The surface this nanobody covered on HapK, a bacterial REDY-like protein, was a helical stretch rich in methionine and small residues, together with a neighboring loop carrying a lysine. Nothing here rests on a binding measurement: every structure and effect was predicted.

Target sequence: MQTPPNLFILYTLKQGVSPQAFEDWVITTDQPAMRSLARVQSFRTYRAERLLMGEGAPGISYIEAFAIPDLEGFTAEDMAGETVQSIMGAFMGFADAPQFIVVSEIK

Starting nanobody sequence: QVQLVESGGGLVQAGGSLRLSCAASGSIFGVYVMGWYRQAPGKQRELVAAIDSGGTINYADSVKGRFTISRDNAKNTVYLQMNSLKPGDTAVYYCNLEQLGRLSLYAYWGQGTQVTVSS

This is the structural model for those sequences.
């Protein structure tokens, strides 16, 4: 069984930011860098395309899902590291008011 | 607290240039990004350009090739060189600093400086 995601990041892009420029950065920089960290067991980024039901656009534009079983170690060590600091700095330039949500699966 | 002091706005003819400066002071820590936003009457405030502490730069598509953001880390100052200005660039330009604390993103804003591009 693969480790389920335990950290979700929900956001829109800052007004004026190109979705194509952001997604290029995700593919070329964000995903390779974050996936290189030993504590990150999986990382996926999703574009919100449309509501399945209802009218209008989704209230968020992107969803990120991380599987990081050792979140305590990640926040204490990896977040202080060069990789995460560089990624977070760039991400903050793209994302508008992101929410970082730690979750537990209901079993 | 962080304070942002902006300068360099004004009136310029289309095709002209302006350089904006923003000096940041106060408790600056950790991961942070500085940049410029603008807001024209009746429109939403939009990102113009941002630069992070590692030098990664993001531009709005509407200004790519015409505007250049740069940073002097020793002075905690960012600059926006605006070339080939168009009437559509008319707006109030705001300096912004965002920084990541332990559990929060903090945002600080300058008072804004008017840029007016006449045809």
């Amino acid at each position: 069984m693969q480790t389920p995601p335990n950290l979700f990041i929900l956001y829109t892009l800052k007004q004026g930011v190109s979705p194509q420029a952001f997604e290029d950065w995700v593919i070329t920089t964000d995903q390779p860098a974050m996936r290189s960290l030993a504590r990150v067991q999986s990382f996926r980024t999703y574009r919100a395309e449309r509501l399945l039901m209802g009218e209008g656009a989704p209230g968020i534009s992107y969803i990120e899902a991380f599987a990081i079983p050792d979140l305590e170690g990640f926040t204490a060590e990896d977040m202080a590291g060069e990789t995460v600091q560089s990624i977070m700095g760039a991400f903050m330039g793209f994302a508008d008011a992101p929410q970082f949500i730690v979750v537990s699966e209901i079993k | 607290q962080v304070q942002l002091v902006e300068s360099g706005g004004g009136l310029v003819q289309a095709g002209g240039s302006l350089r904006l400066s923003c000096a940041a002071s106060g408790s600056i820590f950790g991961v942070y990004v500085m940049g410029w936003y603008r807001q024209a009457p009746g429109k939403q405030r939009e990102l113009v350009a941002a630069i992070d502490s590692g030098g990664t730069i993001n531009y709005a598509d509407s200004v790519k090739g015409r505007f250049t953001i740069s940073r002097d880390n020793a002075k905690n100052t960012v600059y926006l060189q605006m070339n080939s200005l168009k009437p559509g660039d008319t707006a109030v330009y705001y300096c912004n600093l965002e920084q990541l604390g332990r559990l929060s993103l903090y945002a600080y804003w300058g008072q804004g400086t008017q840029v007016t591009v006449s045809s």

Numbering ran sequentially along each chain, not by an antibody scheme. The binder's V31 and V33 (CDR1), D52 and N58 (CDR2) and L105 (CDR3) lay along the helical stretch. At the loop, its E98 (CDR3) formed a salt bridge with target K14, to which framework Y37 also hydrogen-bonded. Framework E46, L47 and A60 met the same loop, L47 through a main-chain hydrogen bond with target Q15. Each mutant was built on, and compared with, the best design so far, the baseline.

The first change, V33P, replaced a valine that rested on target M92. Predicted binding was weaker, and the complex could not be modelled reliably. Proline lacks an amide hydrogen and restricts the backbone, so it may have distorted CDR1.

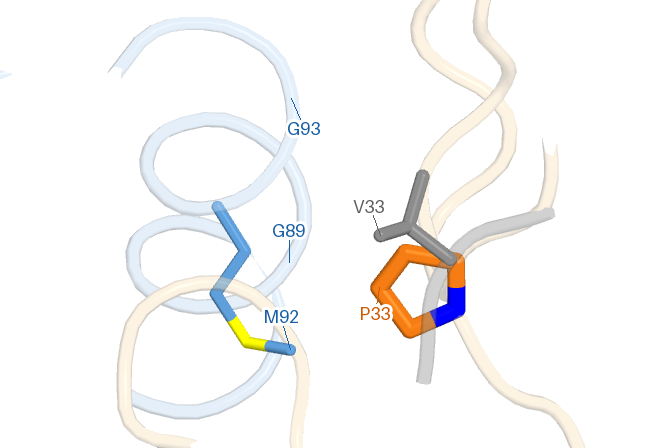
V33P overlaid on the earlier pose, with the old side chain in gray, the new one in orange and target G89, M92 and G93 in blue. In every panel, a dashed line is a polar contact in that particular model; some don't hold up in repeat predictions, and the text doesn't count them.

V33M put a longer, flexible side chain at that same contact with target M92. The calculation disfavored it and gave no dependable placement. Hydrophobicity alone was apparently not enough, and valine's compact shape may have mattered.

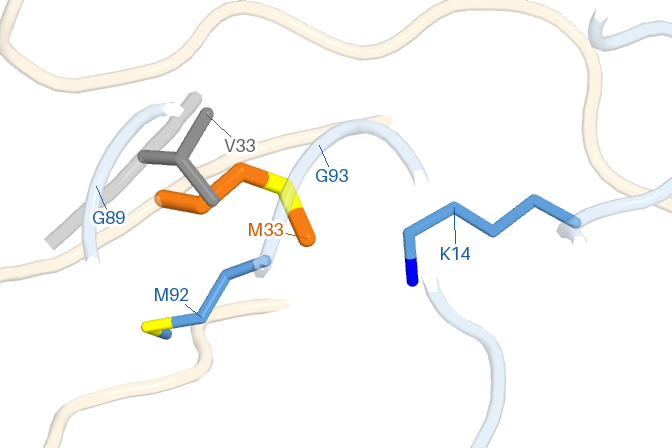
V33M beside target K14, G89, M92 and G93.

Next came V31F, Y32F and N58T. V31 had lain against target Q85 and M88, its CDR1 neighbor Y32 had grazed M92, and N58 had met F94. This mutant was a poorer predicted binder. Its orientation was uncertain, so contacts could not show which change was responsible.

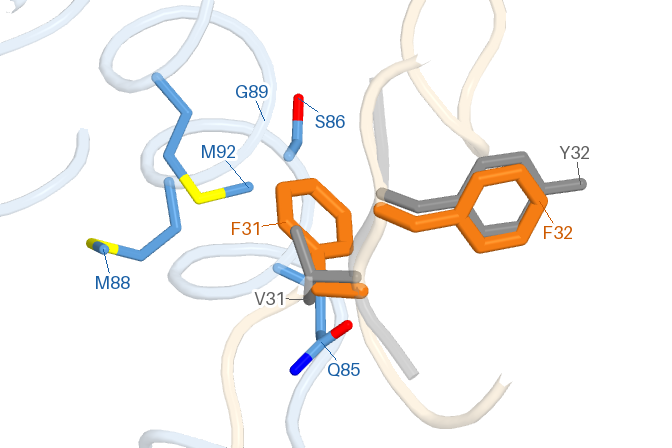
V31F and Y32F near target Q85, M88 and M92.

Y32N and N58V revisited the contacts with target M92 and F94, joined by S104R at a CDR3 position with no lasting partner. Predicted binding was much stronger, and all three entered the baseline. V58 reached target V17 and G93 as well as F94, and binder D52 gained packing against target A90. N32 still only brushed the target, and R104 made no persistent contact. A better nonpolar fit at position 58 was a plausible reason, although that change was not tested alone.

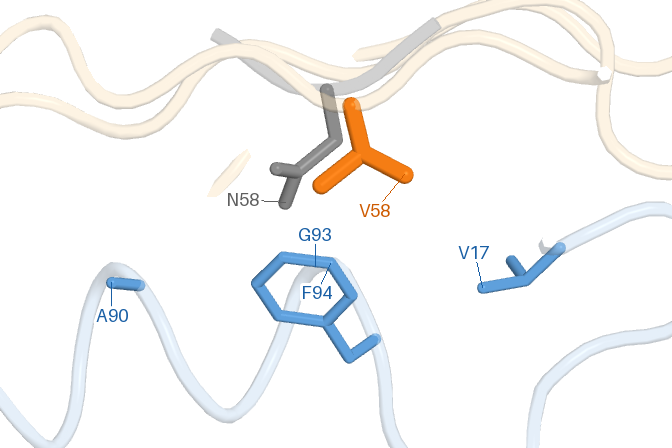
N58V among target V17, A90, G93 and F94.

V33T, E98Y and L105N together altered the salt bridge to target K14 and two side chains on target M92, of which L105 also touched target P98. The predicted effect was strongly negative, with no credible binding mode. Losing the charge pair and putting polar groups beside a methionine could both have contributed.

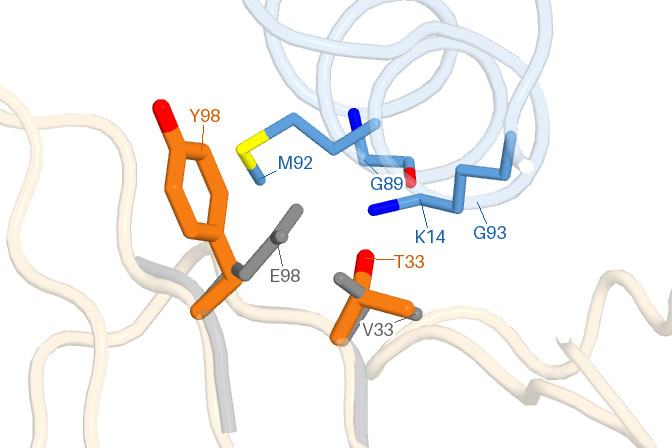
E98Y and V33T on the earlier pose, with target K14, M92 and G93.

The following mutant carried V31I, V33Y and D52E. The valines had covered target Q85, M88 and M92, while D52 had sat on target G89 and A90, hydrogen-bonding to the latter's backbone. The calculation strongly disfavored the set and left the complex unresolved. All three replacements were larger, so crowding against the helix was one possibility.

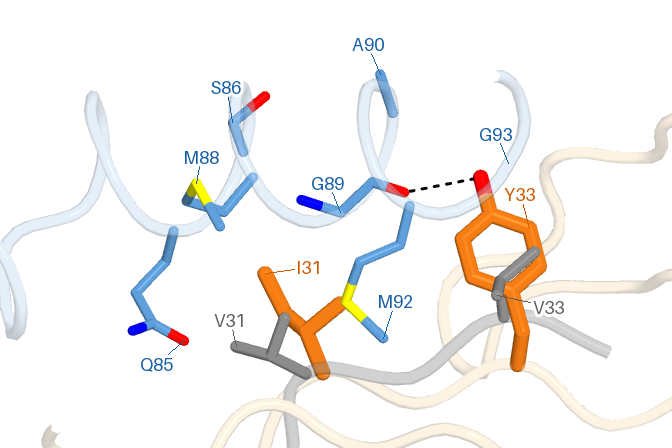
V31I and V33Y facing target Q85, M88, G89 and M92.

V31L, N32T and E98P changed, respectively, the packing on target Q85 and M88, the glancing contact with M92 and the bridge to K14. Predicted binding was far weaker. No trustworthy structure emerged, but proline could have cost both the charge pair and the shape of the CDR3 base.

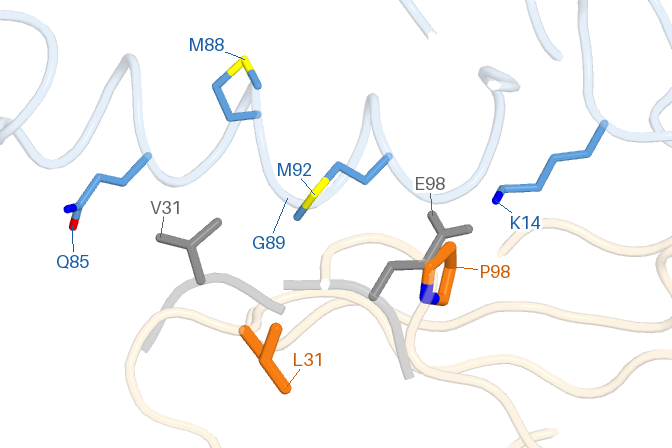
V31L and E98P on the earlier pose, near target K14, Q85 and M88.

L105I exchanged the CDR3 leucine on target M92 and P98 for its isomer. The result was a much better predicted binder and became the baseline. I105 kept the methionine contact but no longer touched the proline, which did not explain the gain. Branching closer to the backbone may have suited the local conformation.

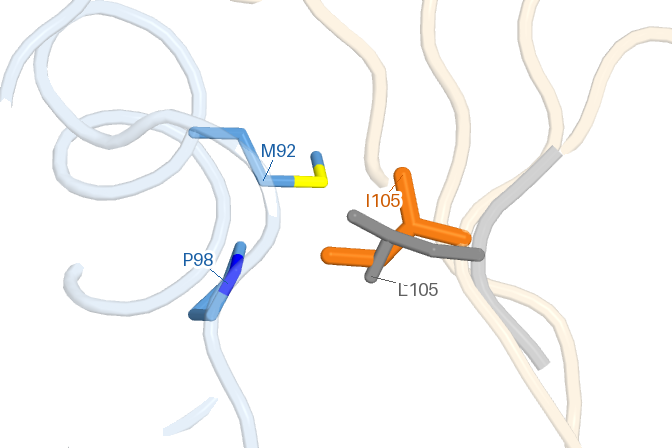
L105I next to target M92 and P98.

D52F placed an aromatic ring where aspartate had touched target G89 and bonded to the backbone of A90. It was expected to hurt badly, and the binder could not be placed with confidence. Phenylalanine cannot make that hydrogen bond and may also have been too bulky.

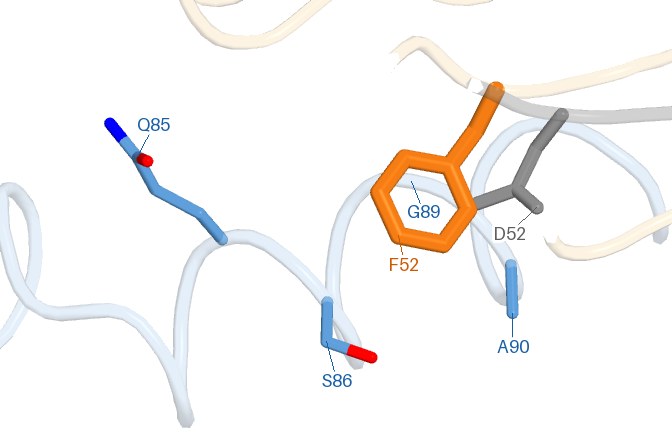
D52F beside target Q85, S86, G89 and A90.

V31R, E98R and I105Q replaced the binder's partners for target Q85, K14 and M92. The predicted effect was large and negative. With no reliable geometry, the likely causes were a positive charge facing the lysine and a loss of nonpolar cover on the methionine.

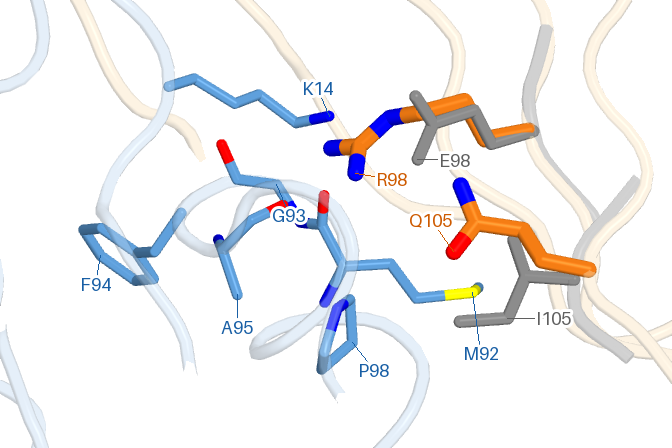
E98R and I105Q on the earlier pose, with target K14, M92 and P98.

Another mutant combined V33Y, T56L and E98Q, at residues that had met target M92, A90 and K14, with T56 contributing from CDR2. It was a far poorer predicted binder, without a settled orientation. Glutamine retained glutamate's size but not its charge, though the bulky tyrosine could equally have been at fault.

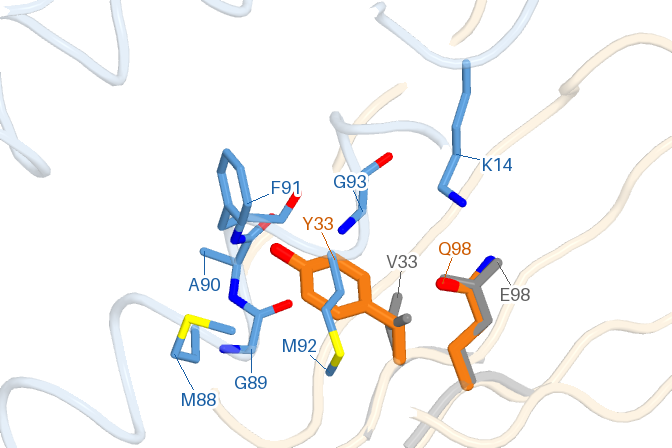
V33Y and E98Q on the earlier pose, near target K14, G89 and M92.

V31A, D52E and I105L altered the contacts with target Q85, with G89 and A90, and with M92. Predicted binding became much weaker, and the new contacts could not be established. Restoring leucine undid an earlier gain, and the longer acid may have fitted the target backbone poorly.

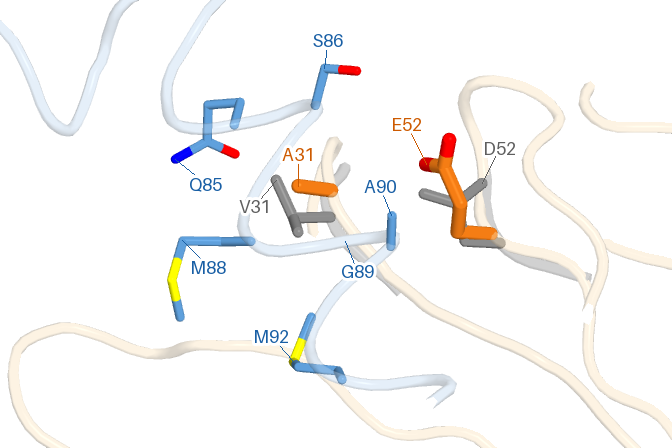
D52E and V31A along target Q85, G89 and A90.

In N32V, T56W and E98K, the outgoing residues had skimmed target M92, leaned on A90 and paired with K14. The combination was heavily disfavored by the calculation, which found no convincing complex. Repulsion between two lysines was a reasonable suspect, but could not be separated from the other changes.

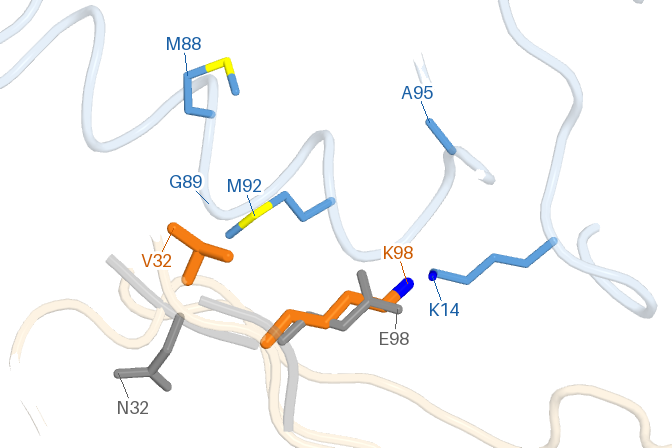
E98K and N32V on the earlier pose, with target K14, M88 and M92.

V33T, T56E and L100M followed. V33 had touched target M92, T56 had touched A90, and L100 in CDR3 had spanned M88 and M92. Together they were expected to hurt greatly. T33 kept its contact and added a hydrogen bond to the target G89 backbone, E56 stayed on target A90, and binder Y37 gained packing on target K14, but M100 held only target M88. The additions perhaps failed to repay thinner cover on target M92 and the cost of stripping water from polar groups.

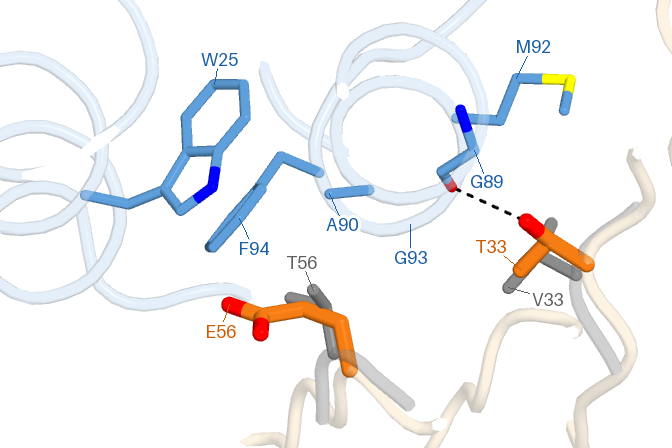
V33T and T56E near target G89, A90 and M92.

D52R, E98T and Q99K replaced the acids bonded to target A90 and K14, plus a CDR3 glutamine at the fringe of target M92. Predicted binding was far weaker, and the docking was uncertain. Losing both acidic interactions while adding positive charge probably counted against it.

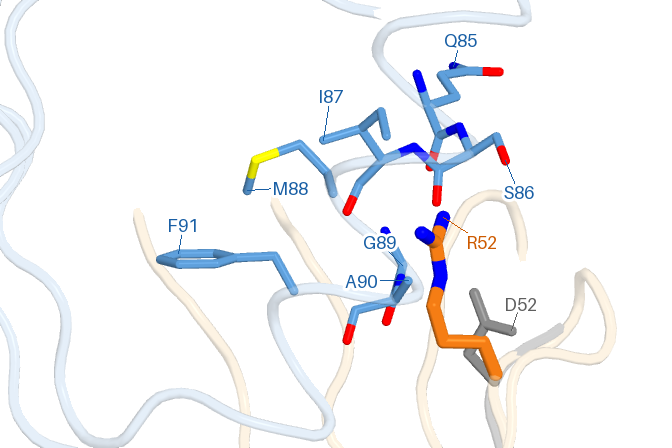
D52R on the earlier pose, beside target S86, G89 and A90.

V31A, L100F and R102N changed the valine on target Q85, the leucine on target M88 and M92, and a CDR3 arginine with no regular partner. The calculation favored this mutant, and it became the baseline. A31 kept its contact, N102 remained unengaged, and binder F100 reached target M79 as well as both other methionines. Binder V33, Y37 and L103 gained packing on target G93, K14 and T75, respectively, while V58 lost target G93. Aromatic rings pack well against methionine sulfur, which may explain the gain, though no change was isolated.

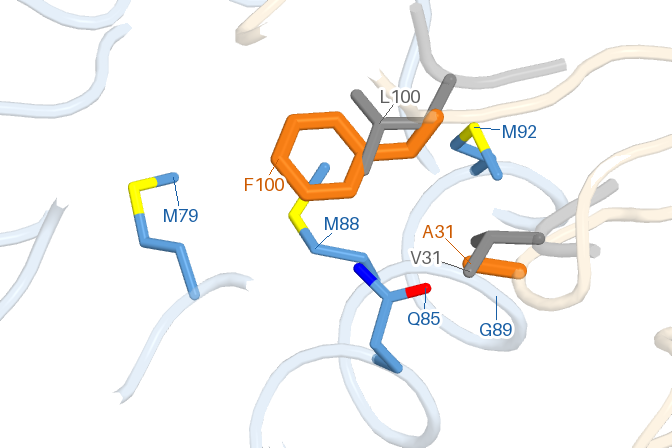
L100F and V31A with target M79, Q85, M88 and M92.

D52N substituted an amide for the carboxylate that lay on target G89 and A90 and bonded to the A90 backbone. The predicted effect was sharply negative. N52 still touched target G89 but lost both interactions with A90. Since size hardly changed, the carboxylate's charge or hydrogen bonding seemed to be what mattered.

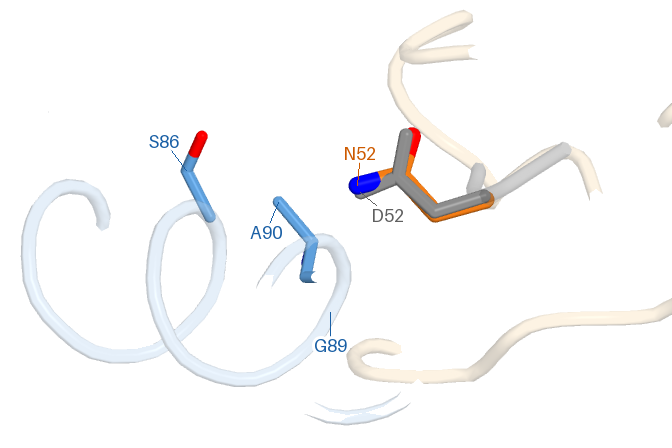
D52N beside target S86, G89 and A90.

V58I added one carbon to the side chain on target V17 and F94. Predicted binding was essentially unchanged, so the baseline kept valine. I58 held target F94 and traded V17 for G93, while binder Y37 lost its hydrogen bond to target K14 and binder A60 left target G16. The extra bulk appeared to be accommodated without net benefit.

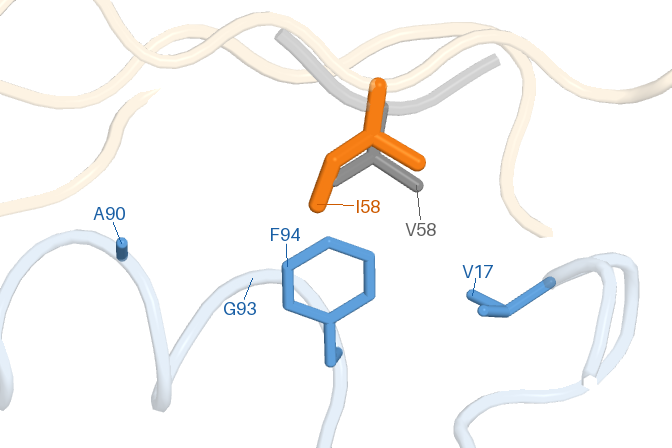
V58I among target V17, A90, G93 and F94.

The best design overall carried V31A, Y32N, N58V, L100F, R102N, S104R and L105I. It was a far better predicted binder than the starting nanobody, with a confidently modelled interface.

Final sequence: QVQLVESGGGLVQAGGSLRLSCAASGSIFGANVMGWYRQAPGKQRELVAAIDSGGTIVYADSVKGRFTISRDNAKNTVYLQMNSLKPGDTAVYYCNLEQFGNLRIYAYWGQGTQVTVSS

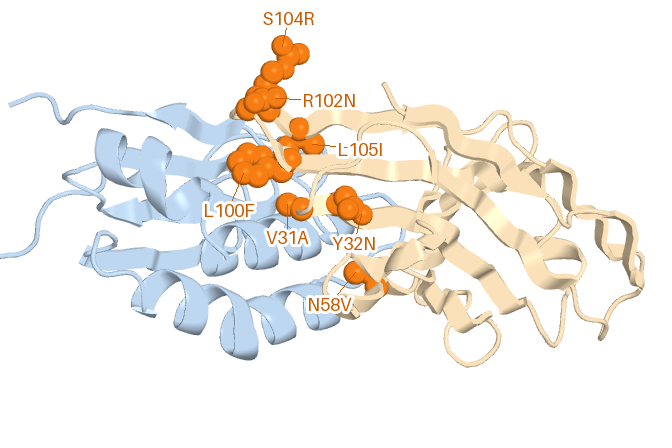
The final complex, with the target in pale blue, the binder in pale orange and side chains that differ from the start as orange spheres.

On this target, the predictions favored nonpolar cover for the methionines, flanked by two acids. Binder F100, L103 and I105 shared the patch formed by target M79, M88 and M92, with isoleucine clearly preferred to leucine at 105; the support for phenylalanine came only from a combined mutant. A compact valine suited binder position 33, and either valine or isoleucine suited position 58 against target F94. The acids were binder D52, at the target A90 backbone, and E98, which held target K14 together with framework Y37. Every mutant lacking E98 fared much worse, although each carried other changes too. The predictions argued against proline or larger residues at 33, replacing the aspartate at 52 even with a close relative, and combinations that removed the charge at 98 or made 33 or 105 polar.